# Nanobody mutations against a bacterial Hpt domain-containing protein

Target, an Hpt domain-containing protein from bacteria: MLNDQQGTQIMAPIFSDFLDEPGMPKIINMFLDEIPKRIAALELFFNEDNKDEFCKMIHQLKGAGGGYGFPMITRMASGIEKKFRVPKKEWKHEVQKNLEDFISTLHRIHAGKDISEDT

Starting nanobody, numbered sequentially along its chain: QVQLQESGGGVVGPGGSLRLACAFSGRTSDIHVLAWFRQTPGEERDFVAAILLSDGRTSYGDFVEGRFTITRDNAKNTVNLQMNFLKPEDTADYYCAAFSFFDDDDRPRYWGQGTQVTVSS

Folding the sequences together gives this model.
Amino acid sequence: MLNDQQGTQIMAPIFSDFLDEPGMPKIINMFLDEIPKRIAALELFFNEDNKDEFCKMIHQLKGAGGGYGFPMITRMASGIEKKFRVPKKEWKHEVQKNLEDFISTLHRIHAGKDISEDT
Amino acid sequence: QVQLQESGGGVVGPGGSLRLACAFSGRTSDIHVLAWFRQTPGEERDFVAAILLSDGRTSYGDFVEGRFTITRDNAKNTVNLQMNFLKPEDTADYYCAAFSFFDDDDRPRYWGQGTQVTVSS
């Protein structure tokens, strides 16, 4: 487990760039509702040394970031993808810090869902 | 690289039904959400329905009130909008939209040309 991390620090929520567009809040919430499952999947694939499924999930998240108004998702996922060029035995060490930062960012994005639903 | 084509619009009386279809093709693995929007002249575009292609979850605009159902047909690469109990206020141009995984300024979203639904007495 990526488990001794400082994920409990209070971090400001991150909001989508597209919240003012008609209909986009509901569509963005569909994406945000997936976030906890995607975090759990990333952690599972990482812990089980399942690089292939990990890479697929990173690729999907990379594509989703811009479409839902979270360009930092795309940027961070791209950074992780660049580290997949290392030999298979070394991939977990190469991505671990980036993954920790990415998961922290995903939590901040999910936290924005609860606040934006009040309006 | 995603193409959307709507069909099924037309004229119907109040209380009637119509079924819209949106055929999508091209790089379909890049599509995350398919949605229907509607617009009347001089008004902002309204959200009608969306379906998440990964797991089939749906969302609807508040005005739908259970009257419309969005579904997908994986074999035909279509997304359908079944519209029941139609009201005159449902008269609008209906647009299919695709939300892709791509963060390209030119390609984050794809829109169809629209299909007119007219509900008249």

All structures and binding effects here are predictions drawn from computer-built interfaces, not measurements.

## Round 1: H32Q

The binder's H32, in CDR1, lies against the target's F31 and Y68 and hydrogen-bonds to its E34 and Y68. Judged against the starting design, the H32Q variant's predicted hold on the target is looser, so the start remains the current lead.

Glutamine keeps the hydrogen bonds but loses F31, and the binder's F101 loses a backbone hydrogen bond to target A64. Histidine's flat ring probably supplies packing that an amide cannot.

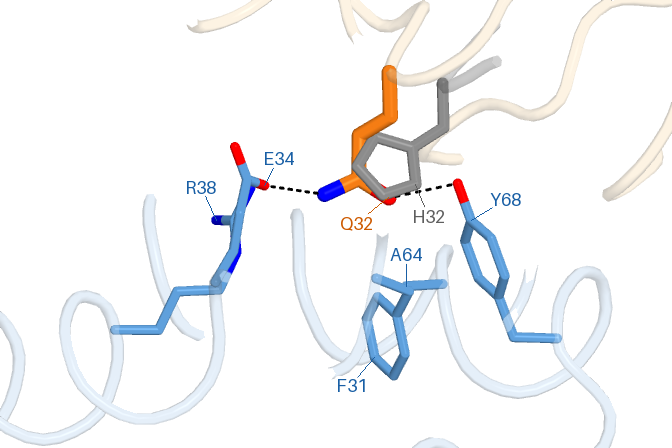
H32Q, with the old side chain in gray, the new one in orange and target residues F31, E34 and Y68 in blue. These views use one predicted model apiece and draw its polar contacts as dashes; only those that persist from model to model count as bonds in the text.

## Round 2: A50F+S54H+R109H

In CDR2, A50 touches the target's M30 and S54 hydrogen-bonds to its E34. In CDR3, R109 forms a salt bridge with target E21 and rests on M24. Predicted binding after these mutations is far weaker, and they are dropped.

The variant has no reliable bound position. Crowding at 50 or loss of the salt bridge could be responsible, but the effects cannot be separated.

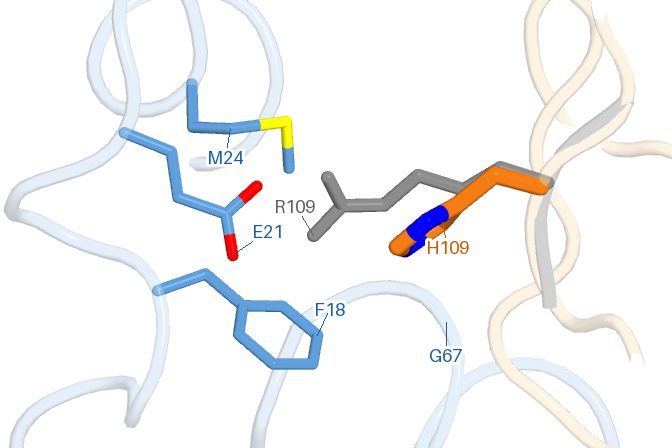
R109H near target E21 and M24, with the variant superimposed on the earlier design's pose.

## Round 3: S54Q+R57L+F101I

S54 bonds to the target's E34, while R57, also in CDR2, makes a salt bridge with its D33. F101 in CDR3 meets target A64 through packing and a backbone hydrogen bond. One would expect this variant to bind far more weakly than the current lead, which stays.

No dependable complex emerges. Leucine cannot pair with D33, and isoleucine branches close to the backbone, but no single mutation can be blamed.

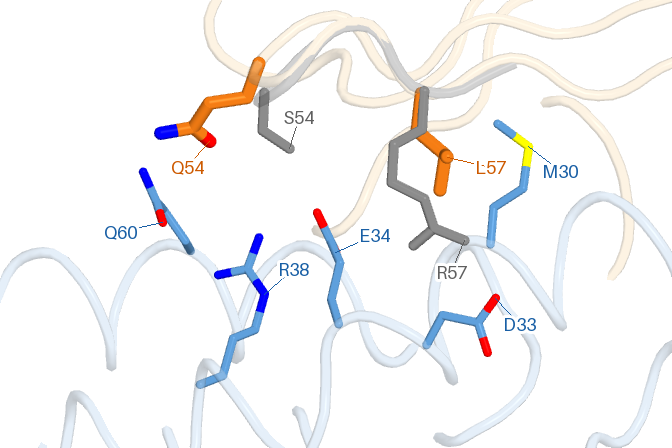
R57L and S54Q near target D33 and E34, overlaid on the earlier design's pose.

## Round 4: R109F

R109, which contacts the target's E21 and M24, now changes alone. Computed affinity after R109F stands far below that of the current lead, and arginine stays.

The binding mode becomes uncertain. Phenylalanine could in principle pack against methionine but offers glutamate no charge, suggesting that the salt bridge matters.

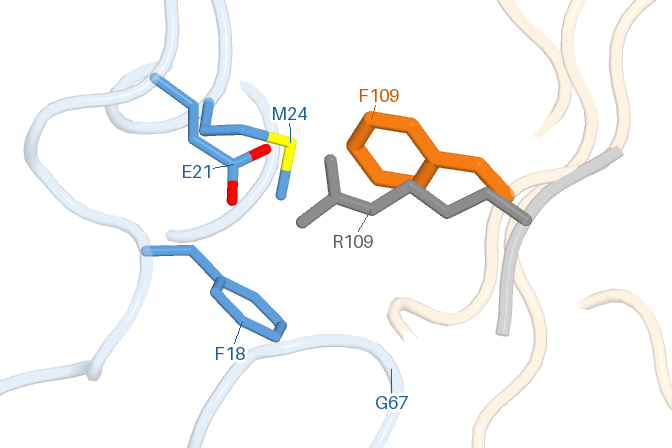
R109F near target F18, E21 and M24, placed on the earlier design's pose.

## Round 5: F99Y

F99, in CDR3, sits against the target's hydrophobic M24 and I27. The F99Y variant's predicted engagement with the target fades sharply, and the mutation is discarded.

There is no trustworthy pose to inspect. Tyrosine adds only a hydroxyl, so the site may lack room or a partner for a polar group.

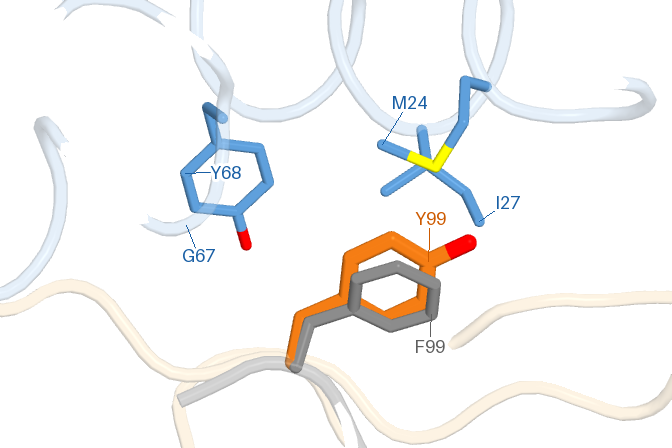
F99Y near target M24, I27 and Y68, superimposed on the earlier design's pose.

## Round 6: F99T

The same ring against target M24 and I27 gives way to a small polar side chain. F99T pushes predicted binding steeply downward, so the starting design still leads.

Again the nanobody finds no convincing placement. Together with F99Y, this suggests that the site needs both bulk and a nonpolar surface.

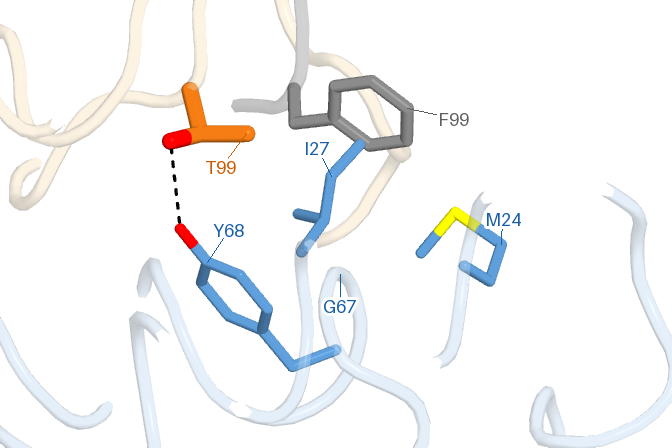
F99T with target M24, I27 and Y68.

## Round 7: P108G

P108, in CDR3, has no consistent contact with the target. The P108G variant's modelled hold is firmer, and it becomes the current lead.

Glycine only grazes target G67, but other contacts shift. The binder's H32 now packs against target E34, and F101 against R38, while S59 leaves target M30 and R109 leaves M24. Removing proline's backbone constraint may let the loop settle more favorably.

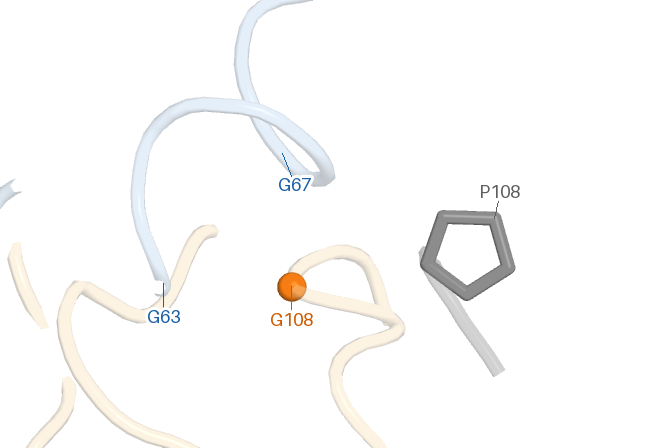
P108G with target G63 and G67.

## Round 8: H32D

H32 now packs against the target's F31, E34 and Y68, hydrogen-bonding to E34 and Y68. Predicted binding after H32D is weaker, so histidine stays.

Aspartate retains only Y68. The binder's S54 also loses its bond to target E34, and its D55 ends up near that like charge. Lost ring packing and repulsion from E34 are plausible causes.

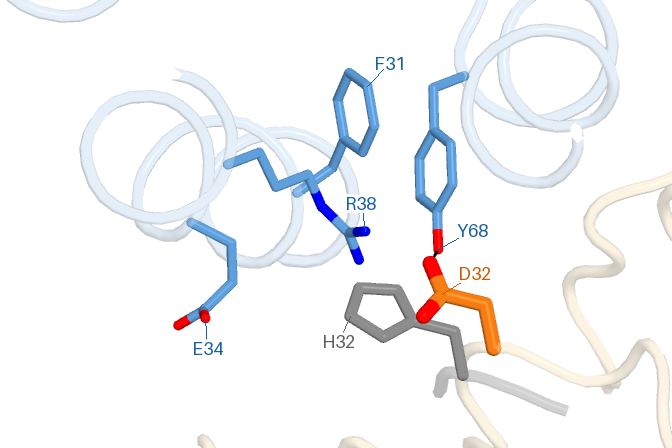
H32D with target F31, E34 and Y68.

## Round 9: F101Y

In the current lead, F101 touches the target's F31, R38, Q60 and A64. One would expect the F101Y variant to bind more weakly, and it is set aside.

Tyrosine hydrogen-bonds to R38 and still meets Q60, but leaves F31 and A64. The new polar contact apparently does not repay the lost hydrophobic packing.

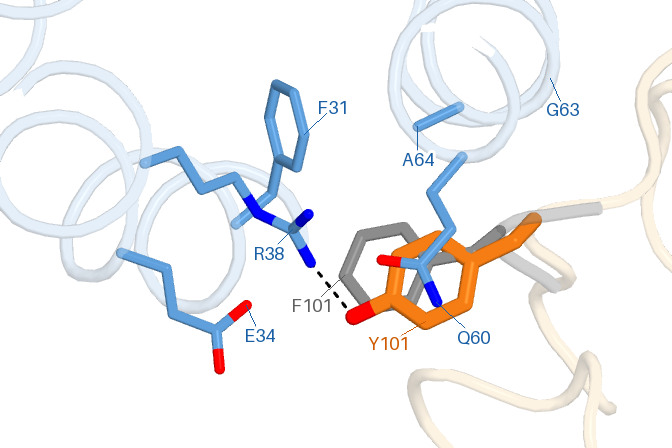
F101Y with target F31, R38, Q60 and A64.

## Round 10: L52R

L52, in CDR2, rests its nonpolar side chain against the target's acidic E34. Computed affinity after L52R stands above that of the current lead, and the mutation is carried forward with P108G.

Arginine preserves the packing, forms a salt bridge with E34 and hydrogen-bonds to the backbone of target M30. This better chemical match probably outweighs the loss of the bond from binder S54 to E34.

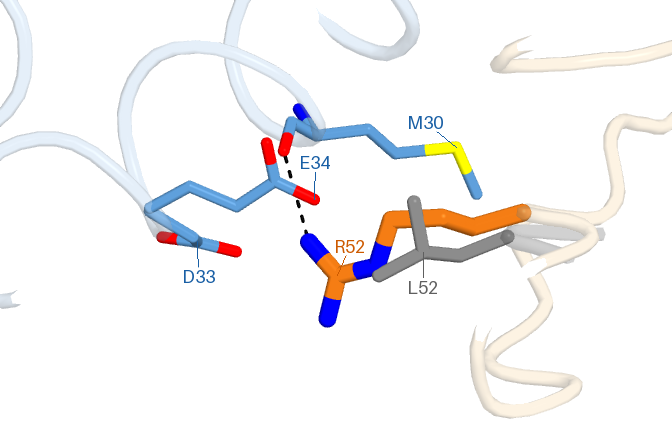
L52R with target M30, D33 and E34.

## Round 11: H32D+V33I+F102G

H32 contacts the target's F31, E34 and Y68, its CDR1 neighbor V33 touches target M30, and F102 in CDR3 just brushes target H59. The variant's predicted engagement remains about steady, and the current lead is kept.

D32 holds only a hydrogen bond to Y68, I33 reaches Y68 as well as M30, and G102 skims target G63. Since H32D was unfavorable alone, the other mutations may be compensating for it.

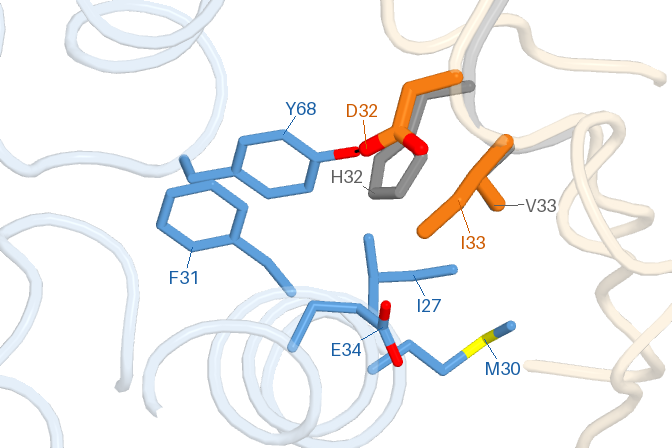
H32D and V33I with target M30, F31, E34 and Y68.

## Round 12: V33E

V33 makes a hydrophobic contact with the target's M30. V33E pushes modelled binding far downward and is not kept.

Glutamate still touches M30 and adds a hydrogen bond to target Y68, so the contacts alone do not explain the drop. The likely cost is burying a charge in largely nonpolar surroundings.

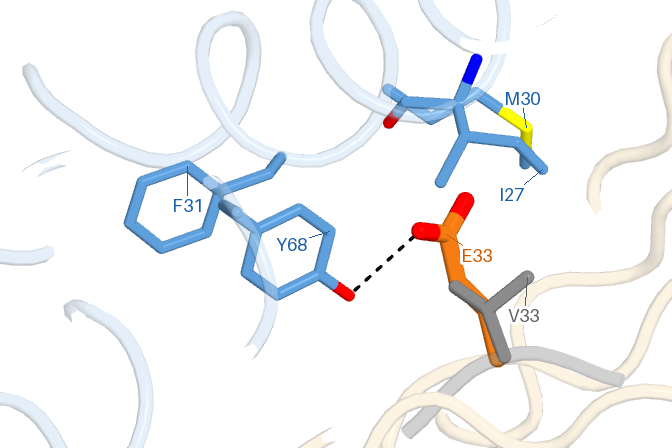
V33E with target I27, M30, F31 and Y68.

## Round 13: R52K+R57S+F101G

R52 binds the target's E34 and M30 backbone, R57 pairs with its D33, and F101 lies against its R38, Q60 and A64. Judged against the current lead, this variant's predicted hold is looser, and the lead is unchanged.

Lysine preserves arginine's interactions. S57 loses the salt bridge, and G101 trades side-chain packing for a backbone hydrogen bond to target G63. Those losses are the likelier causes, though neither is isolated.

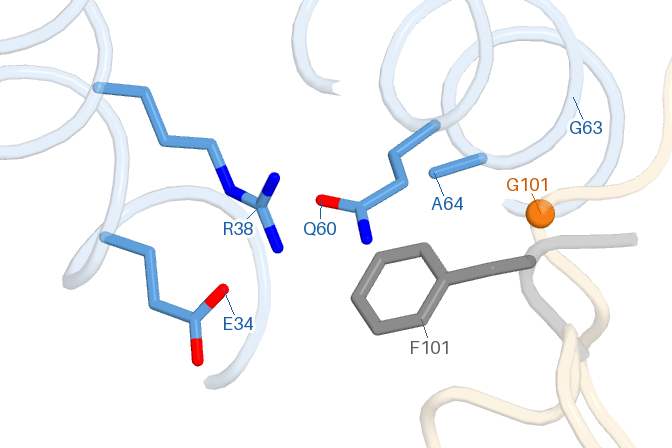
F101G with target R38, Q60, G63 and A64.

## Round 14: R52M

R52 provides a salt bridge to the target's E34 and a hydrogen bond to its M30 backbone. Predicted binding after R52M is weaker, so arginine remains.

Methionine packs against both residues but makes neither polar interaction, and the return of binder S54's bond to E34 is not enough. As with leucine, nonpolar contact alone appears second best to a positive charge here.

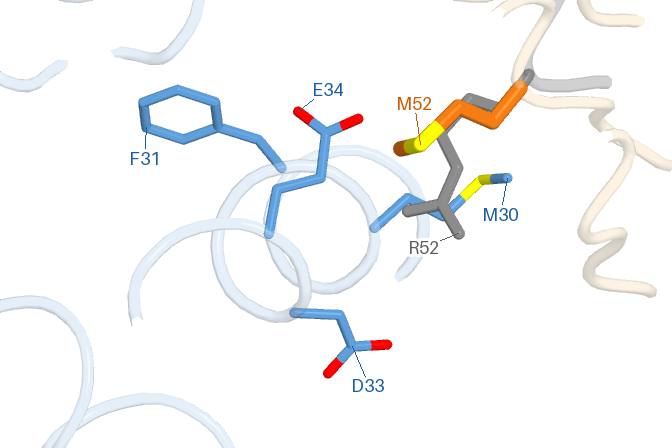
R52M with target M30 and E34.

## Round 15: S54Y

S54 now makes only slight contact with the target's E34. One would expect the S54Y variant to bind about as tightly as the current lead, which is retained.

Tyrosine packs against E34 and hydrogen-bonds to it and to target K37. These bonds may do little more than replace bonds to water.

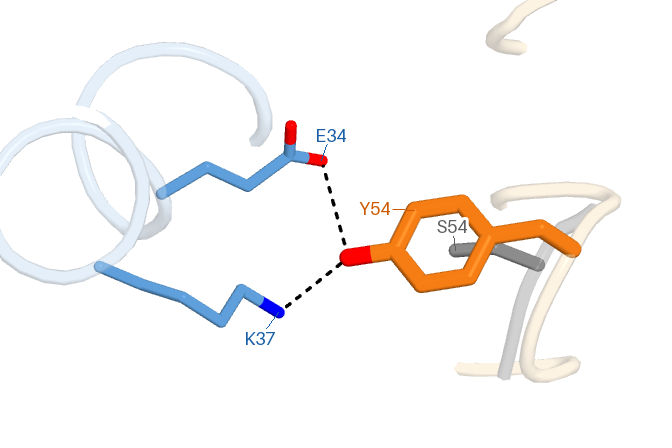
S54Y with target E34 and K37.

## Round 16: D103S

D103, in CDR3, lies at the edge of contact with the target's K62. Computed affinity after D103S stands roughly level with that of the current lead, and the mutation is not adopted.

Serine rests against target G63 instead. The aspartate's charge apparently contributes little.

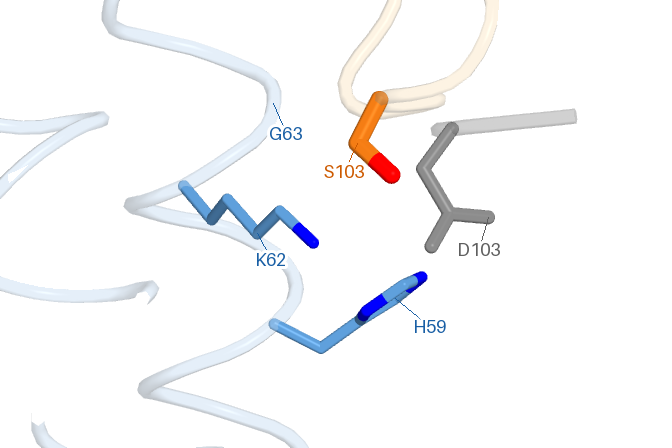
D103S with target H59, K62 and G63.

## Round 17: V33M+A50F+R109I

V33 and A50 both touch the target's M30, while R109 pairs with its E21 and lies against its F18 and M24. The variant's predicted engagement fades sharply, and all three mutations are dropped.

No credible pose results. Larger side chains may crowd M30, and losing R109's charge fits the R109F result, but individual contributions are unknown.

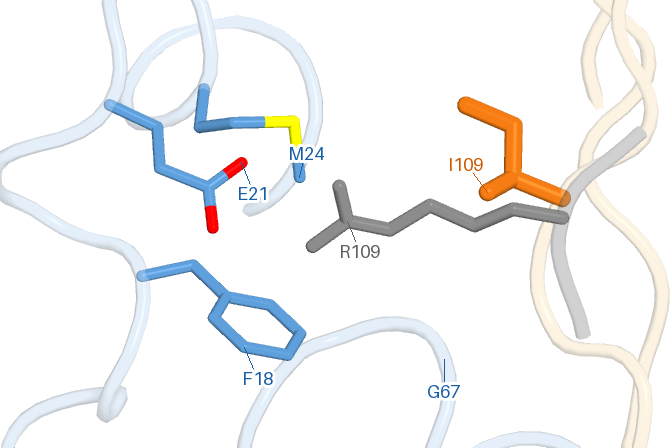
R109I near target F18, E21 and M24, overlaid on the earlier design's pose.

## Round 18: V33I+F101L+F102G

V33 touches the target's M30, F101 lies against its R38, Q60 and A64, and F102 only just reaches its H59. Together, these mutations push predicted binding upward, and the variant becomes the current lead.

I33 spans target I27, M30 and Y68, and L101 settles against target F31, Q60, G63 and Y68. G102 makes backbone hydrogen bonds with target H59 and Q60. Fuller hydrophobic packing and a closer backbone approach probably both help, though none of these mutations is tested alone.

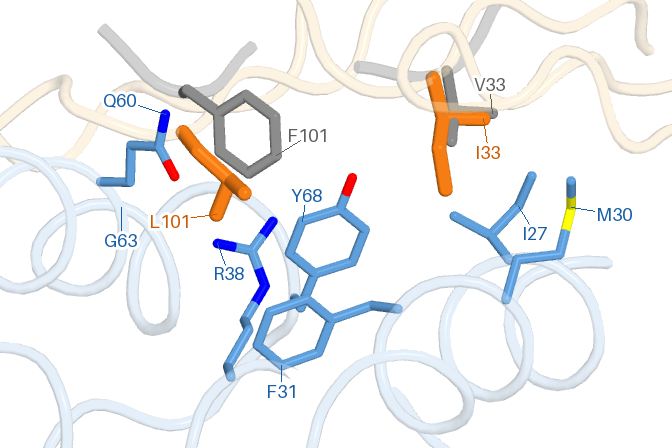
F101L and V33I with target I27, M30, F31, Q60, G63 and Y68.

## The design with V33I+L52R+F101L+F102G+P108G

The best design overall is predicted to bind far better than the start, with a confidently modelled interface.

Final sequence: QVQLQESGGGVVGPGGSLRLACAFSGRTSDIHILAWFRQTPGEERDFVAAIRLSDGRTSYGDFVEGRFTITRDNAKNTVNLQMNFLKPEDTADYYCAAFSLGDDDDRGRYWGQGTQVTVSS

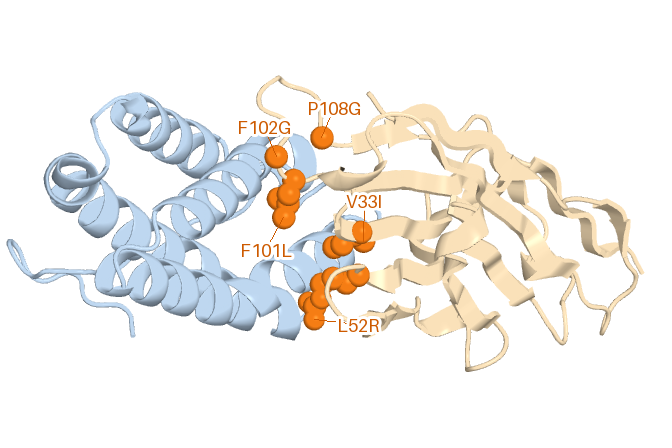
The final complex, with the target in pale blue, the binder in pale orange and side chains that differ from the start as orange spheres.

## What this target wants from a binder

The predictions favor close nonpolar packing over the target's M24, I27, M30, F31 and Y68. On the binder, that means phenylalanine at 99 and histidine at 32, whose ring both packs and hydrogen-bonds. Isoleucine at 33 and leucine at 101 are favored in combination with glycine at 102, while glycine at 108 helps by itself. Framework F37 and F47 cover target G23 and I27, although neither is varied.

Around this core, the predictions favor complementary charge, with binder R52 facing target E34 and R109 facing E21. Binder D62 and D104 also pair with target K26 and K62 respectively, but their contributions are untested. Positions 54 and 103 tolerate tyrosine and serine respectively, without a predicted gain.

The predictions argue against acidic residues at binder 32 or 33, tyrosine at 99 or 101, a small polar residue at 99, and removing the positive charge at 52 or 109. Phenylalanine at 50 is suspect, though it appears only alongside other mutations. An added hydrogen bond is a poor guide here, especially when it costs packing or buries a charge.